The target is the gamma-glutamylcyclotransferase AIG2-like domain-containing protein from an unclassified Synechococcus.

Target sequence: MQSLDRLFVYGTLKANGSAHDLIRGAEREADGLVENAEVIEVRGYPMLRSGSGTVPGEVYLIPEDRWSALDEWEDAPRAYQRRKRRLMDGREVWVYEAP

Starting minibinder, 83 residues: NPENMSPEEARRLIREARAIMERLERDPGVDLDEIRAELRDIIRRAPLGSRRRRLFRVVSNLKNRHDLIRFARFLARIIERAQ

This is the structural model for those sequences.
């Protein structure tokens, strides 16, 4: 059984985002909300950080072998850190967010 | 065969990708169609395996200098990690 983990996306990886092809073909689940967070703009790109708001986004089931390329696209952990968060609906997801 | 690329050949491709990144950073008037073509040529030659088609699609959808700079850096690092 292939290992799949949830990724919450809110920027370039979204369905209409410029880099969506990095996750194309992955199963899309229902959209989600990350609470206690906000999005700021850093060097022209959205960056999620802790805050008082709620951030909407898309959720994808990502095969184990895709994470390396995603980390490189996000320049993790240098530019973004990949952290676990719980969505308002209880799903646990990975999020590329502020270091 | 790109998948059997020597470390020396990989280093040359990495330098090409970084040179593209530097041209983009330095010259706001650079022809982005030319940049995409150069990046596609690197993708064709790089040891990317099944990822090659996916990366062709990504670079073809990038419309602005900032995204192309990010992609050039990303491509260099993907090739580097393949070593």
């Amino acid at each position: 059984m292939q290992s799949l983990d949830r990724l919450f996306v809110y920027g370039t990886l979204k369905a209409n985002g410029s880099a969506h092809d990095l996750i194309r073909g992955a199963e899309r689940e229902a959209d989600g909300l990350v609470e206690n967070a906000e999005v700021i703009e850093v060097r022209g790109y959205p960056m999620l950080r802790s805050g008082s708001g709620t951030v909407p986004g898309e959720v994808y089931l990502i095969p184990e072998d895709r994470w390396s390329a995603l980390d490189e696209w996000e320049d993790a952990p240098r530019a973004y850190q990949r952290r676990k968060r719980r969505l308002m609906d209880g799903r646990e997801v990975w999020v590329y967010e502020a270091p | 065969n790109p998948e059997n690329m020597s470390p020396e050949e990989a280093r040359r491709l990495i330098r090409e990708a970084r040179a593209i990144m530097e041209r983009l950073e330095r010259d706001p008037g650079v022809d982005l169609d030319e940049i995409r073509a150069e990046l596609r040529d690197i993708i064709r030659r790089a040891p990317l395996g099944s990822r090659r088609r996916r990366l062709f699609r990504v670079v073809s959808n990038l419309k602005n200098r900032h995204d192309l700079i990010r992609f050039a850096r990303f491509l260099a690092r993907i090739i580097e990690r393949a070593q």

All structures and binding outcomes here are computed predictions, not measurements.

## Trial 1: R54E and R70V

Two binder arginines are replaced together. Arg54, in helix 3, hydrogen-bonds to the backbone of target Asp21 and Arg24 and rests against Asp21 and Leu22. Binder Arg70, in helix 4, lies against target Tyr45 and Trp73, bonds to the Trp73 backbone and forms a salt bridge with Glu74.

Predicted outcome: a large loss of affinity. The variant cannot be placed reliably on the target, and the two effects cannot be separated. The starting design remains the baseline.

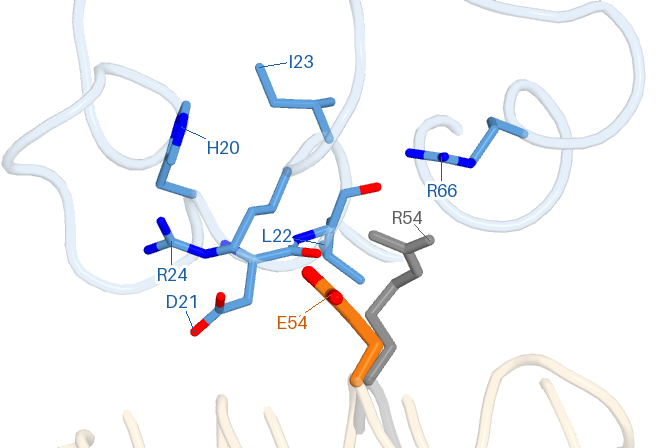
R54E overlaid on the earlier pose near target Asp21, Leu22, Arg24 and Arg66, with the old side chain gray, the new one orange and target residues blue. Each close-up shows one of several predicted models, with close polar atoms joined by dashes; only those that persist from model to model count as bonds in the text.

## Trial 2: I78T

Binder Ile78, in helix 4, sits against target Ala69 and Glu72. The I78T variant's engagement with the target likely remains steady.

The smaller, polar threonine makes no lasting contact, while binder Asp67 gains packing and a backbone hydrogen bond with target Tyr45. Either the isoleucine contributes little or these gains offset its loss. The baseline keeps Ile78.

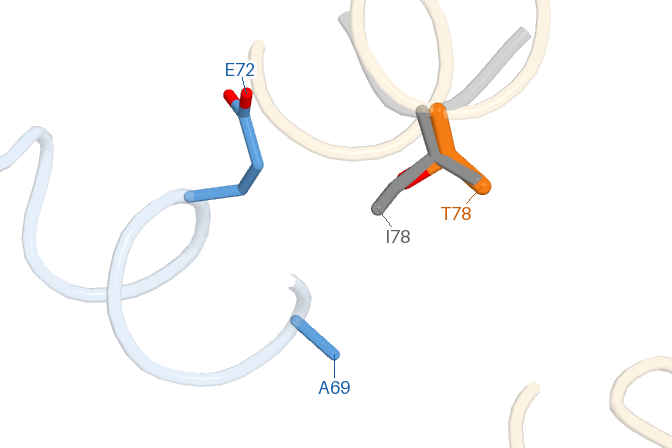
I78T beside target Ala69 and Glu72.

## Trial 3: H66Q

Binder His66, early in helix 4, hydrogen-bonds to the backbone of target Arg43 and leans on Tyr45. H66Q is expected to improve binding.

Glutamine makes the same contacts, so they do not explain the gain, though its flexible amide may reach the backbone more comfortably. H66Q enters the baseline.

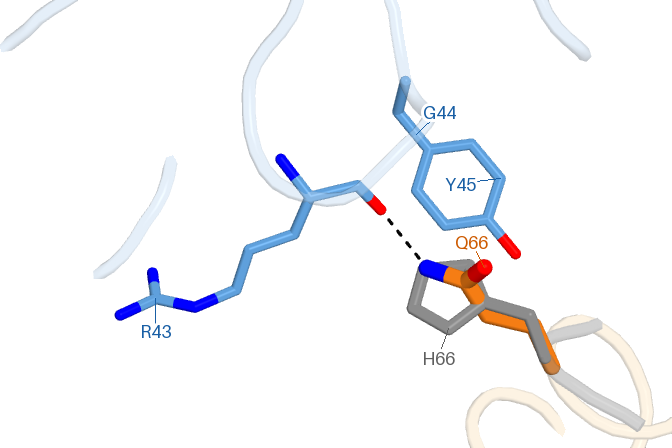
H66Q with target Arg43, Gly44 and Tyr45.

## Trial 4: V58H

Binder Val58, in helix 3, nestles against target Asp21 and Leu22. The modelled effect of V58H on binding, judged against the baseline, is a large reduction.

No dependable binding arrangement emerges. A larger, polar ring plausibly fits poorly where a compact hydrophobic side chain meets the target's leucine. Val58 stays.

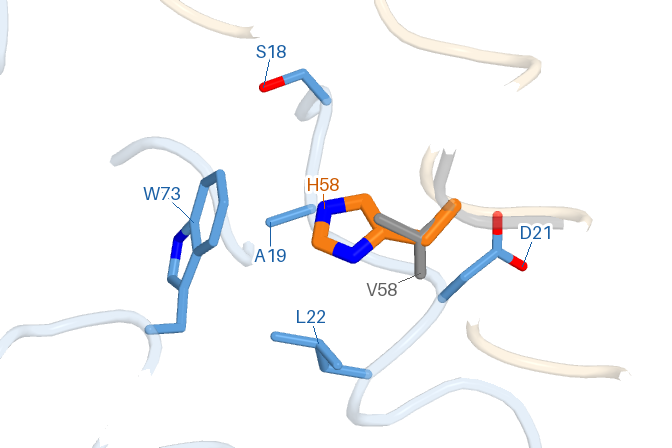
V58H among target Ser18, Asp21, Leu22 and Trp73.

## Trial 5: R54Y

In the baseline, binder Arg54 bonds to the backbone of target Asp21 and Arg24 and lies along Asp21, Leu22 and the similarly charged Arg66. Under R54Y, predicted binding is impaired.

Tyrosine retains only the packing against target Leu22. Removing the charge repulsion apparently does not repay the loss of arginine's hydrogen bonds. The replacement is dropped.

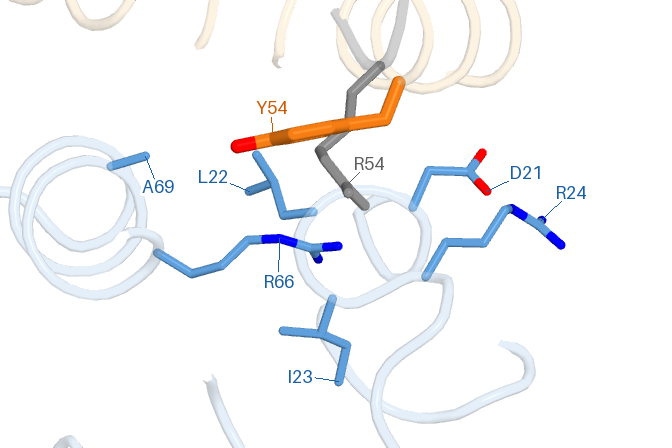
R54Y near target Asp21, Leu22, Arg24 and Arg66.

## Trial 6: F74R

Binder Phe74, in helix 4, sets its ring against target Ala69, Glu72 and Trp73. F74R in the binder greatly weakens computed binding.

The prediction settles on no trustworthy pose. Despite the acidic residues nearby, this patch seems to need a hydrophobic ring, and a charged group would be costly to bury there. The baseline is unchanged.

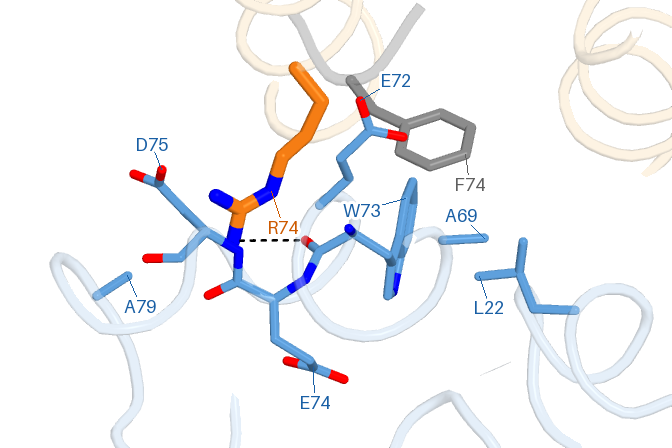
F74R with target Leu22, Ala69, Glu72 and Trp73.

## Trial 7: L48F and N64P

Binder Leu48 and Asn64 both lie in loops, and neither touches the target consistently. Predicted outcome for L48F with N64P: a loss of affinity.

The new residues also lack steady contacts, and binder Ile78 loses its packing against target Ala69. Proline might distort the turn between the two binding helices, but neither replacement is isolated and the contacts explain little. Neither is kept.

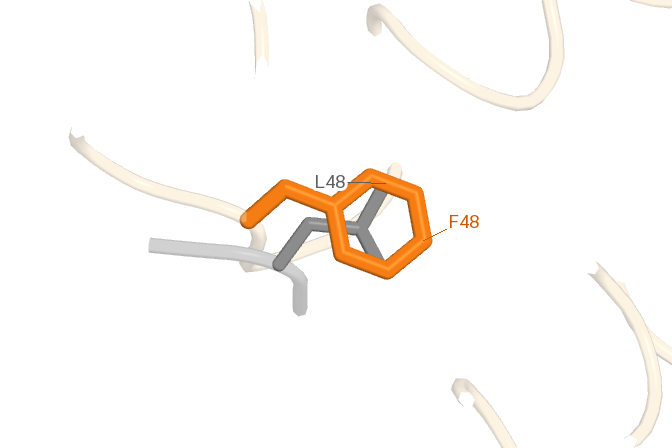
L48F, with no target residue close enough to be drawn.

## Trial 8: R54P

Proline replaces binder Arg54, the helix 3 residue that bonds to the backbone of target Asp21 and Arg24. The R54P variant's engagement with the target likely fades.

Pro54 only grazes target Asp21. Binder Asp67 also loses a hydrogen bond to target Ser18, and binder Phe74 loses contact with target Ala69. Proline cannot donate hydrogen bonds and may also disturb the helix. Arg54 stays.

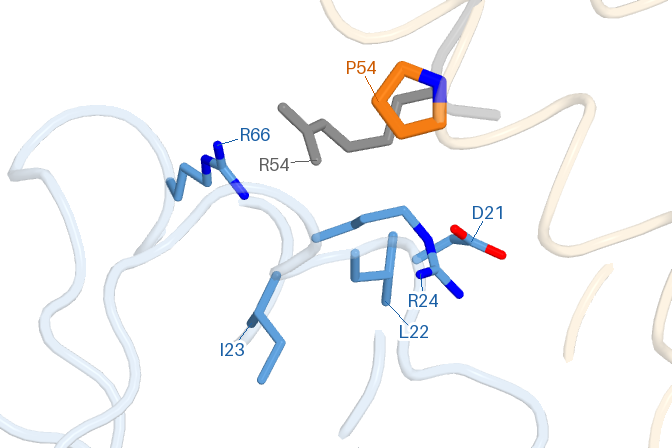
R54P beside target Asp21, Leu22, Arg24 and Arg66.

## Trial 9: I78L and R81K

Both replacements fall late in helix 4. Binder Ile78 contacts target Ala69 and Glu72, and binder Arg81 lies against that glutamate in a salt bridge. Together, I78L and R81K are expected to improve binding.

Leu78 rests on target Glu72, while Lys81 preserves the salt bridge and adds a hydrogen bond to target Ser68. Binder Phe74 now also reaches target Leu22. Similar chemistry in different shapes may seat the helix better, although neither replacement can take the credit alone. Both join the baseline.

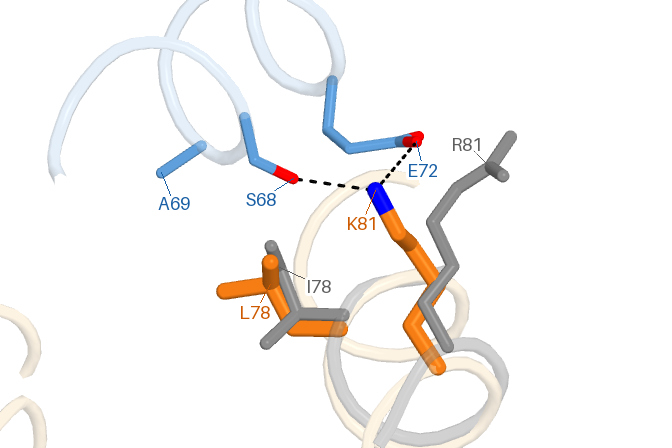
I78L and R81K with target Ser68, Ala69 and Glu72.

## Trial 10: R70Y and R73A

In helix 4, binder Arg70 engages target Tyr45, Trp73 and Glu74. Binder Arg73 bonds to the backbone of target Glu72 and forms a salt bridge with Asp75. Against the baseline, the computed effect of R70Y with R73A is a large reduction in binding.

No reliable complex is obtained. The pair removes two positive charges facing an acidic stretch of the target, a likely cause that cannot be assigned to either site. Both arginines stay.

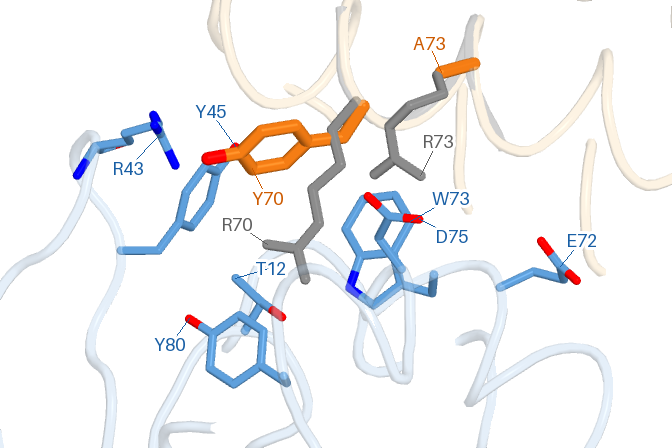
R70Y and R73A overlaid on the earlier pose near target Tyr45, Glu72, Trp73 and Asp75.

## Trial 11: V58L and F74R

Binder Val58 touches target Asp21 and Leu22 from helix 3, and binder Phe74 covers target Leu22, Ala69, Glu72 and Trp73 from helix 4. Under V58L with F74R, modelled binding is severely impaired.

The binder shifts position. Leu58 meets target Leu22 and Trp73, while Arg74 lies against target Trp73 and Asp75 and bonds to the Trp73 backbone. New salt bridges form elsewhere, but binder Arg54 loses its bonds to the target backbone. F74R alone is already very damaging in trial 6, so the effect of V58L is unresolved. Neither is kept.

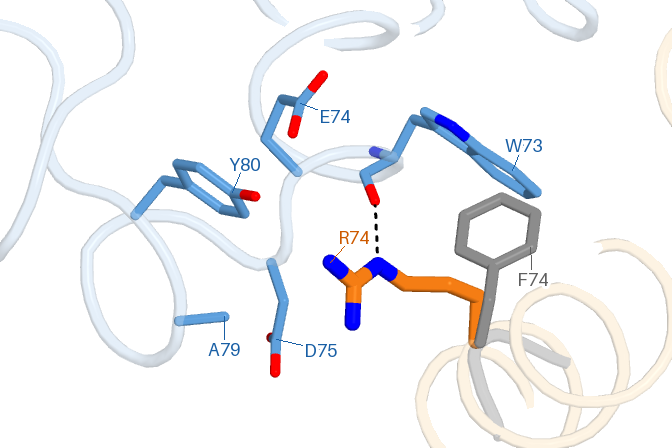
F74R near target Trp73, Glu74 and Asp75, with the old binder overlaid on the new pose.

## Trial 12: L55I

Binder Leu55, in helix 3, only brushes target Leu22. L55I in the binder strengthens predicted binding.

Isoleucine touches that leucine just as lightly, so the contacts offer no explanation. Its different branching might adjust the packing next to binder Arg54. L55I is carried into the baseline.

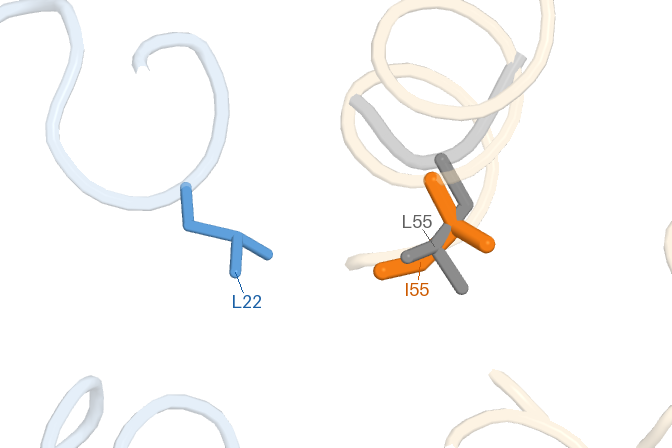
L55I beside target Leu22.

## Trial 13: R54E

This replacement reverses the charge of binder Arg54, which bonds to the backbone of target Asp21 and Arg24 and lies close to Arg66. Predicted outcome: a loss of affinity.

Glu54 makes only glancing contact with target Asp21, Leu22 and Arg66, and binder Asp67 loses its bond to target Ser18. As with tyrosine and proline, the backbone bonds disappear, suggesting that arginine's reach and donor groups matter more than complementing the nearby positive charge. The baseline stands.

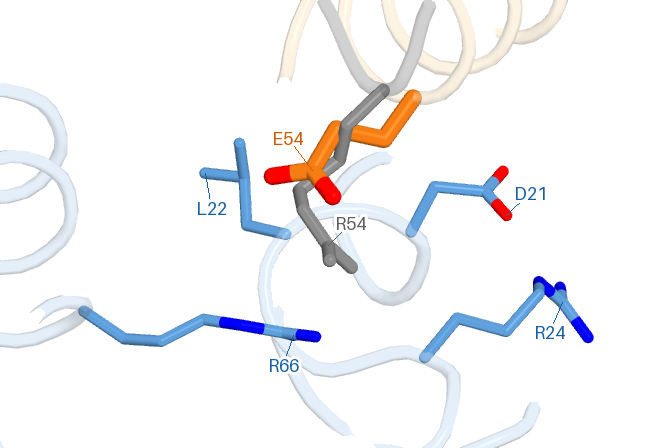
R54E with target Asp21, Leu22, Arg24 and Arg66.

## Trial 14: V58Y and R70T

Binder Val58 sits on target Asp21 and Leu22, and binder Arg70 spans target Tyr45, Trp73 and Glu74. With V58Y and R70T, engagement with the target likely fades sharply.

The binder's placement becomes uncertain. Tyrosine may crowd the valine's site, as histidine seems to, while threonine is short and cannot form the salt bridge. Either could be responsible, and both are discarded.

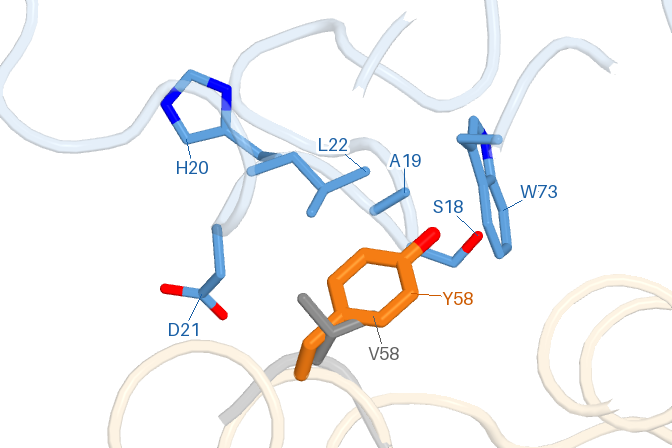
V58Y overlaid on the earlier pose among target Ser18, Asp21, Leu22 and Trp73.

## Trial 15: R54E and R70Y

Binder Arg54 holds the target backbone at Asp21 and Arg24, while binder Arg70 holds it at Trp73 and pairs with target Glu74. R54E with R70Y is expected to weaken binding greatly.

No convincing pose results. R54E alone costs less on this same baseline, so R70Y appears to add harm, probably because tyrosine cannot reproduce arginine's combination of charge and hydrogen bonding. The baseline is unchanged.

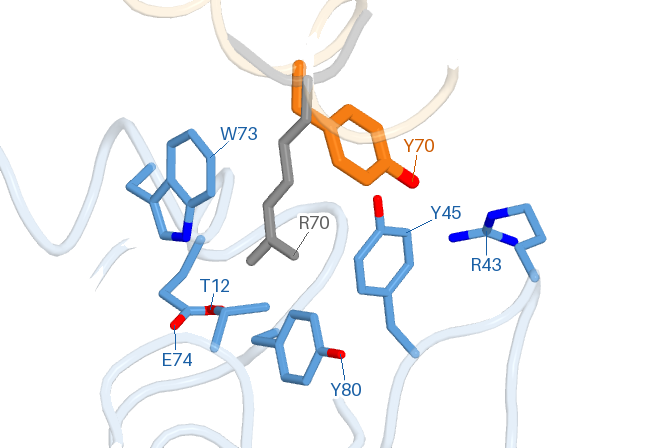
R70Y near target Arg43, Tyr45, Trp73 and Glu74.

## Trial 16: D67F and F71D

In helix 4, binder Asp67 hydrogen-bonds to target Ser18 and Tyr45, and binder Phe71 presses against target Trp73. The predicted effect of D67F with F71D, relative to the baseline, is a large reduction in binding.

The complex is too uncertain to assign contacts. Putting a nonpolar ring among hydrogen-bonding partners and a charge against tryptophan could each be costly, but their shares are unknown. Neither is adopted.

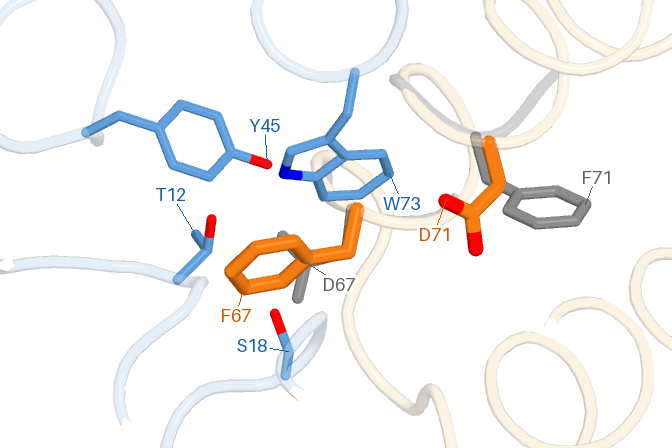
D67F and F71D overlaid on the earlier pose with target Thr12, Ser18, Tyr45 and Trp73.

## Trial 17: L62H

Binder Leu62, in the loop between helices 3 and 4, rests against target Ser18. Under L62H, computed binding is severely impaired.

Histidine keeps that contact and also reaches target Trp73. However, binder Arg54, Asp67 and Phe74 lose their contacts with target Arg24, Ser18 and Ala69, respectively. The polar ring may unsettle both helices, gaining a local contact at a wider cost. Leu62 stays.

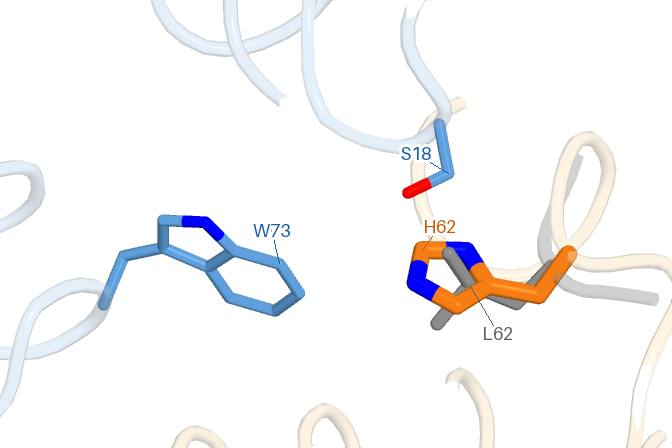
L62H beside target Ser18 and Trp73.

## Trial 18: Q66E

In the current baseline, binder Gln66 lies against target Tyr45 and makes a backbone hydrogen bond to it. Q66E in the binder greatly weakens modelled binding.

Glu66 hardly reaches that tyrosine, binder Arg70 no longer rests on it, and binder Leu78 loses target Glu72. Glutamate is close to glutamine in shape, so the likely problem is its negative charge or its lack of a side-chain hydrogen-bond donor, which histidine and glutamine both have. Gln66 is retained.

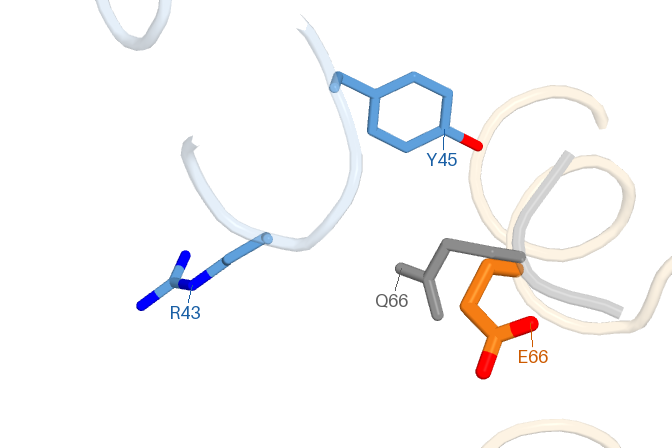
Q66E with target Arg43 and Tyr45.

## Trial 19: I55K

Binder Ile55, in helix 3, lightly touches target Leu22. Predicted outcome for I55K: a loss of affinity.

Lys55 just skims target Ala69. Binder Arg51 gains a salt bridge with target Asp65 but approaches the target's positive Arg66, and binder Arg73 loses a bond to the backbone of target Trp73. Leucine and isoleucine may suit this position because it needs hydrophobic packing, though direct contacts say little. I55K is dropped.

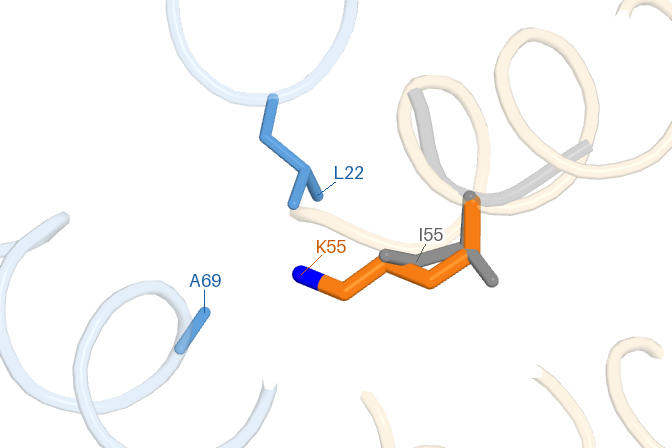
I55K near target Leu22 and Ala69.

## Final design

The best design is the baseline from trial 12, carrying L55I, H66Q, I78L and R81K. Its predicted binding is far better than that of the starting design, and its interface is modelled with confidence.

Final sequence: NPENMSPEEARRLIREARAIMERLERDPGVDLDEIRAELRDIIRRAPLGSRRRRIFRVVSNLKNRQDLIRFARFLARLIEKAQ

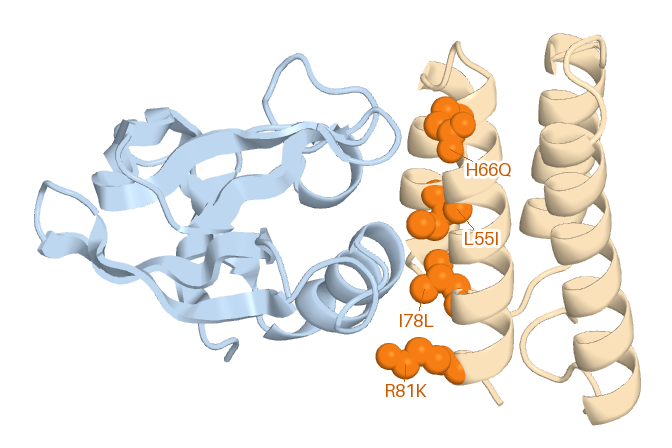
The whole final complex, with the target pale blue, the binder pale orange and side chains that differ from the start as orange spheres.

## What the predictions favor

On binder helix 3, the predictions favor Arg54 as a long hydrogen-bond donor to the target backbone at Asp21 and Arg24, with compact Val58 and hydrophobic Ile55 near target Leu22. Binder Arg57 and Asn61 also engage target Asp21, but are untested. Around the binder's loop, the preferred residues are aliphatic Leu62 against target Ser18 and neutral Gln66 against target Tyr45, with binder Asp67 bonding to both partners.

On helix 4, they favor aromatic Phe71 and Phe74 against target Trp73, bordered by the binder's positive Arg70, Arg73, Arg77 and Lys81 facing target Glu72, Glu74 and Asp75. Binder Leu78 adds packing on target Ala69 and Glu72. The evidence is most direct for Phe74, since binder positions 67, 70, 71, 73 and 81 change only in pairs and Arg77 never changes.

The predicted gains all come from modest replacements that keep a site's general chemistry. The predictions disfavor removing the arginines that hold the target backbone, placing polar rings at binder positions 58 or 62, and introducing charge at 55, 66 or 74, even where an opposite charge lies nearby on the target.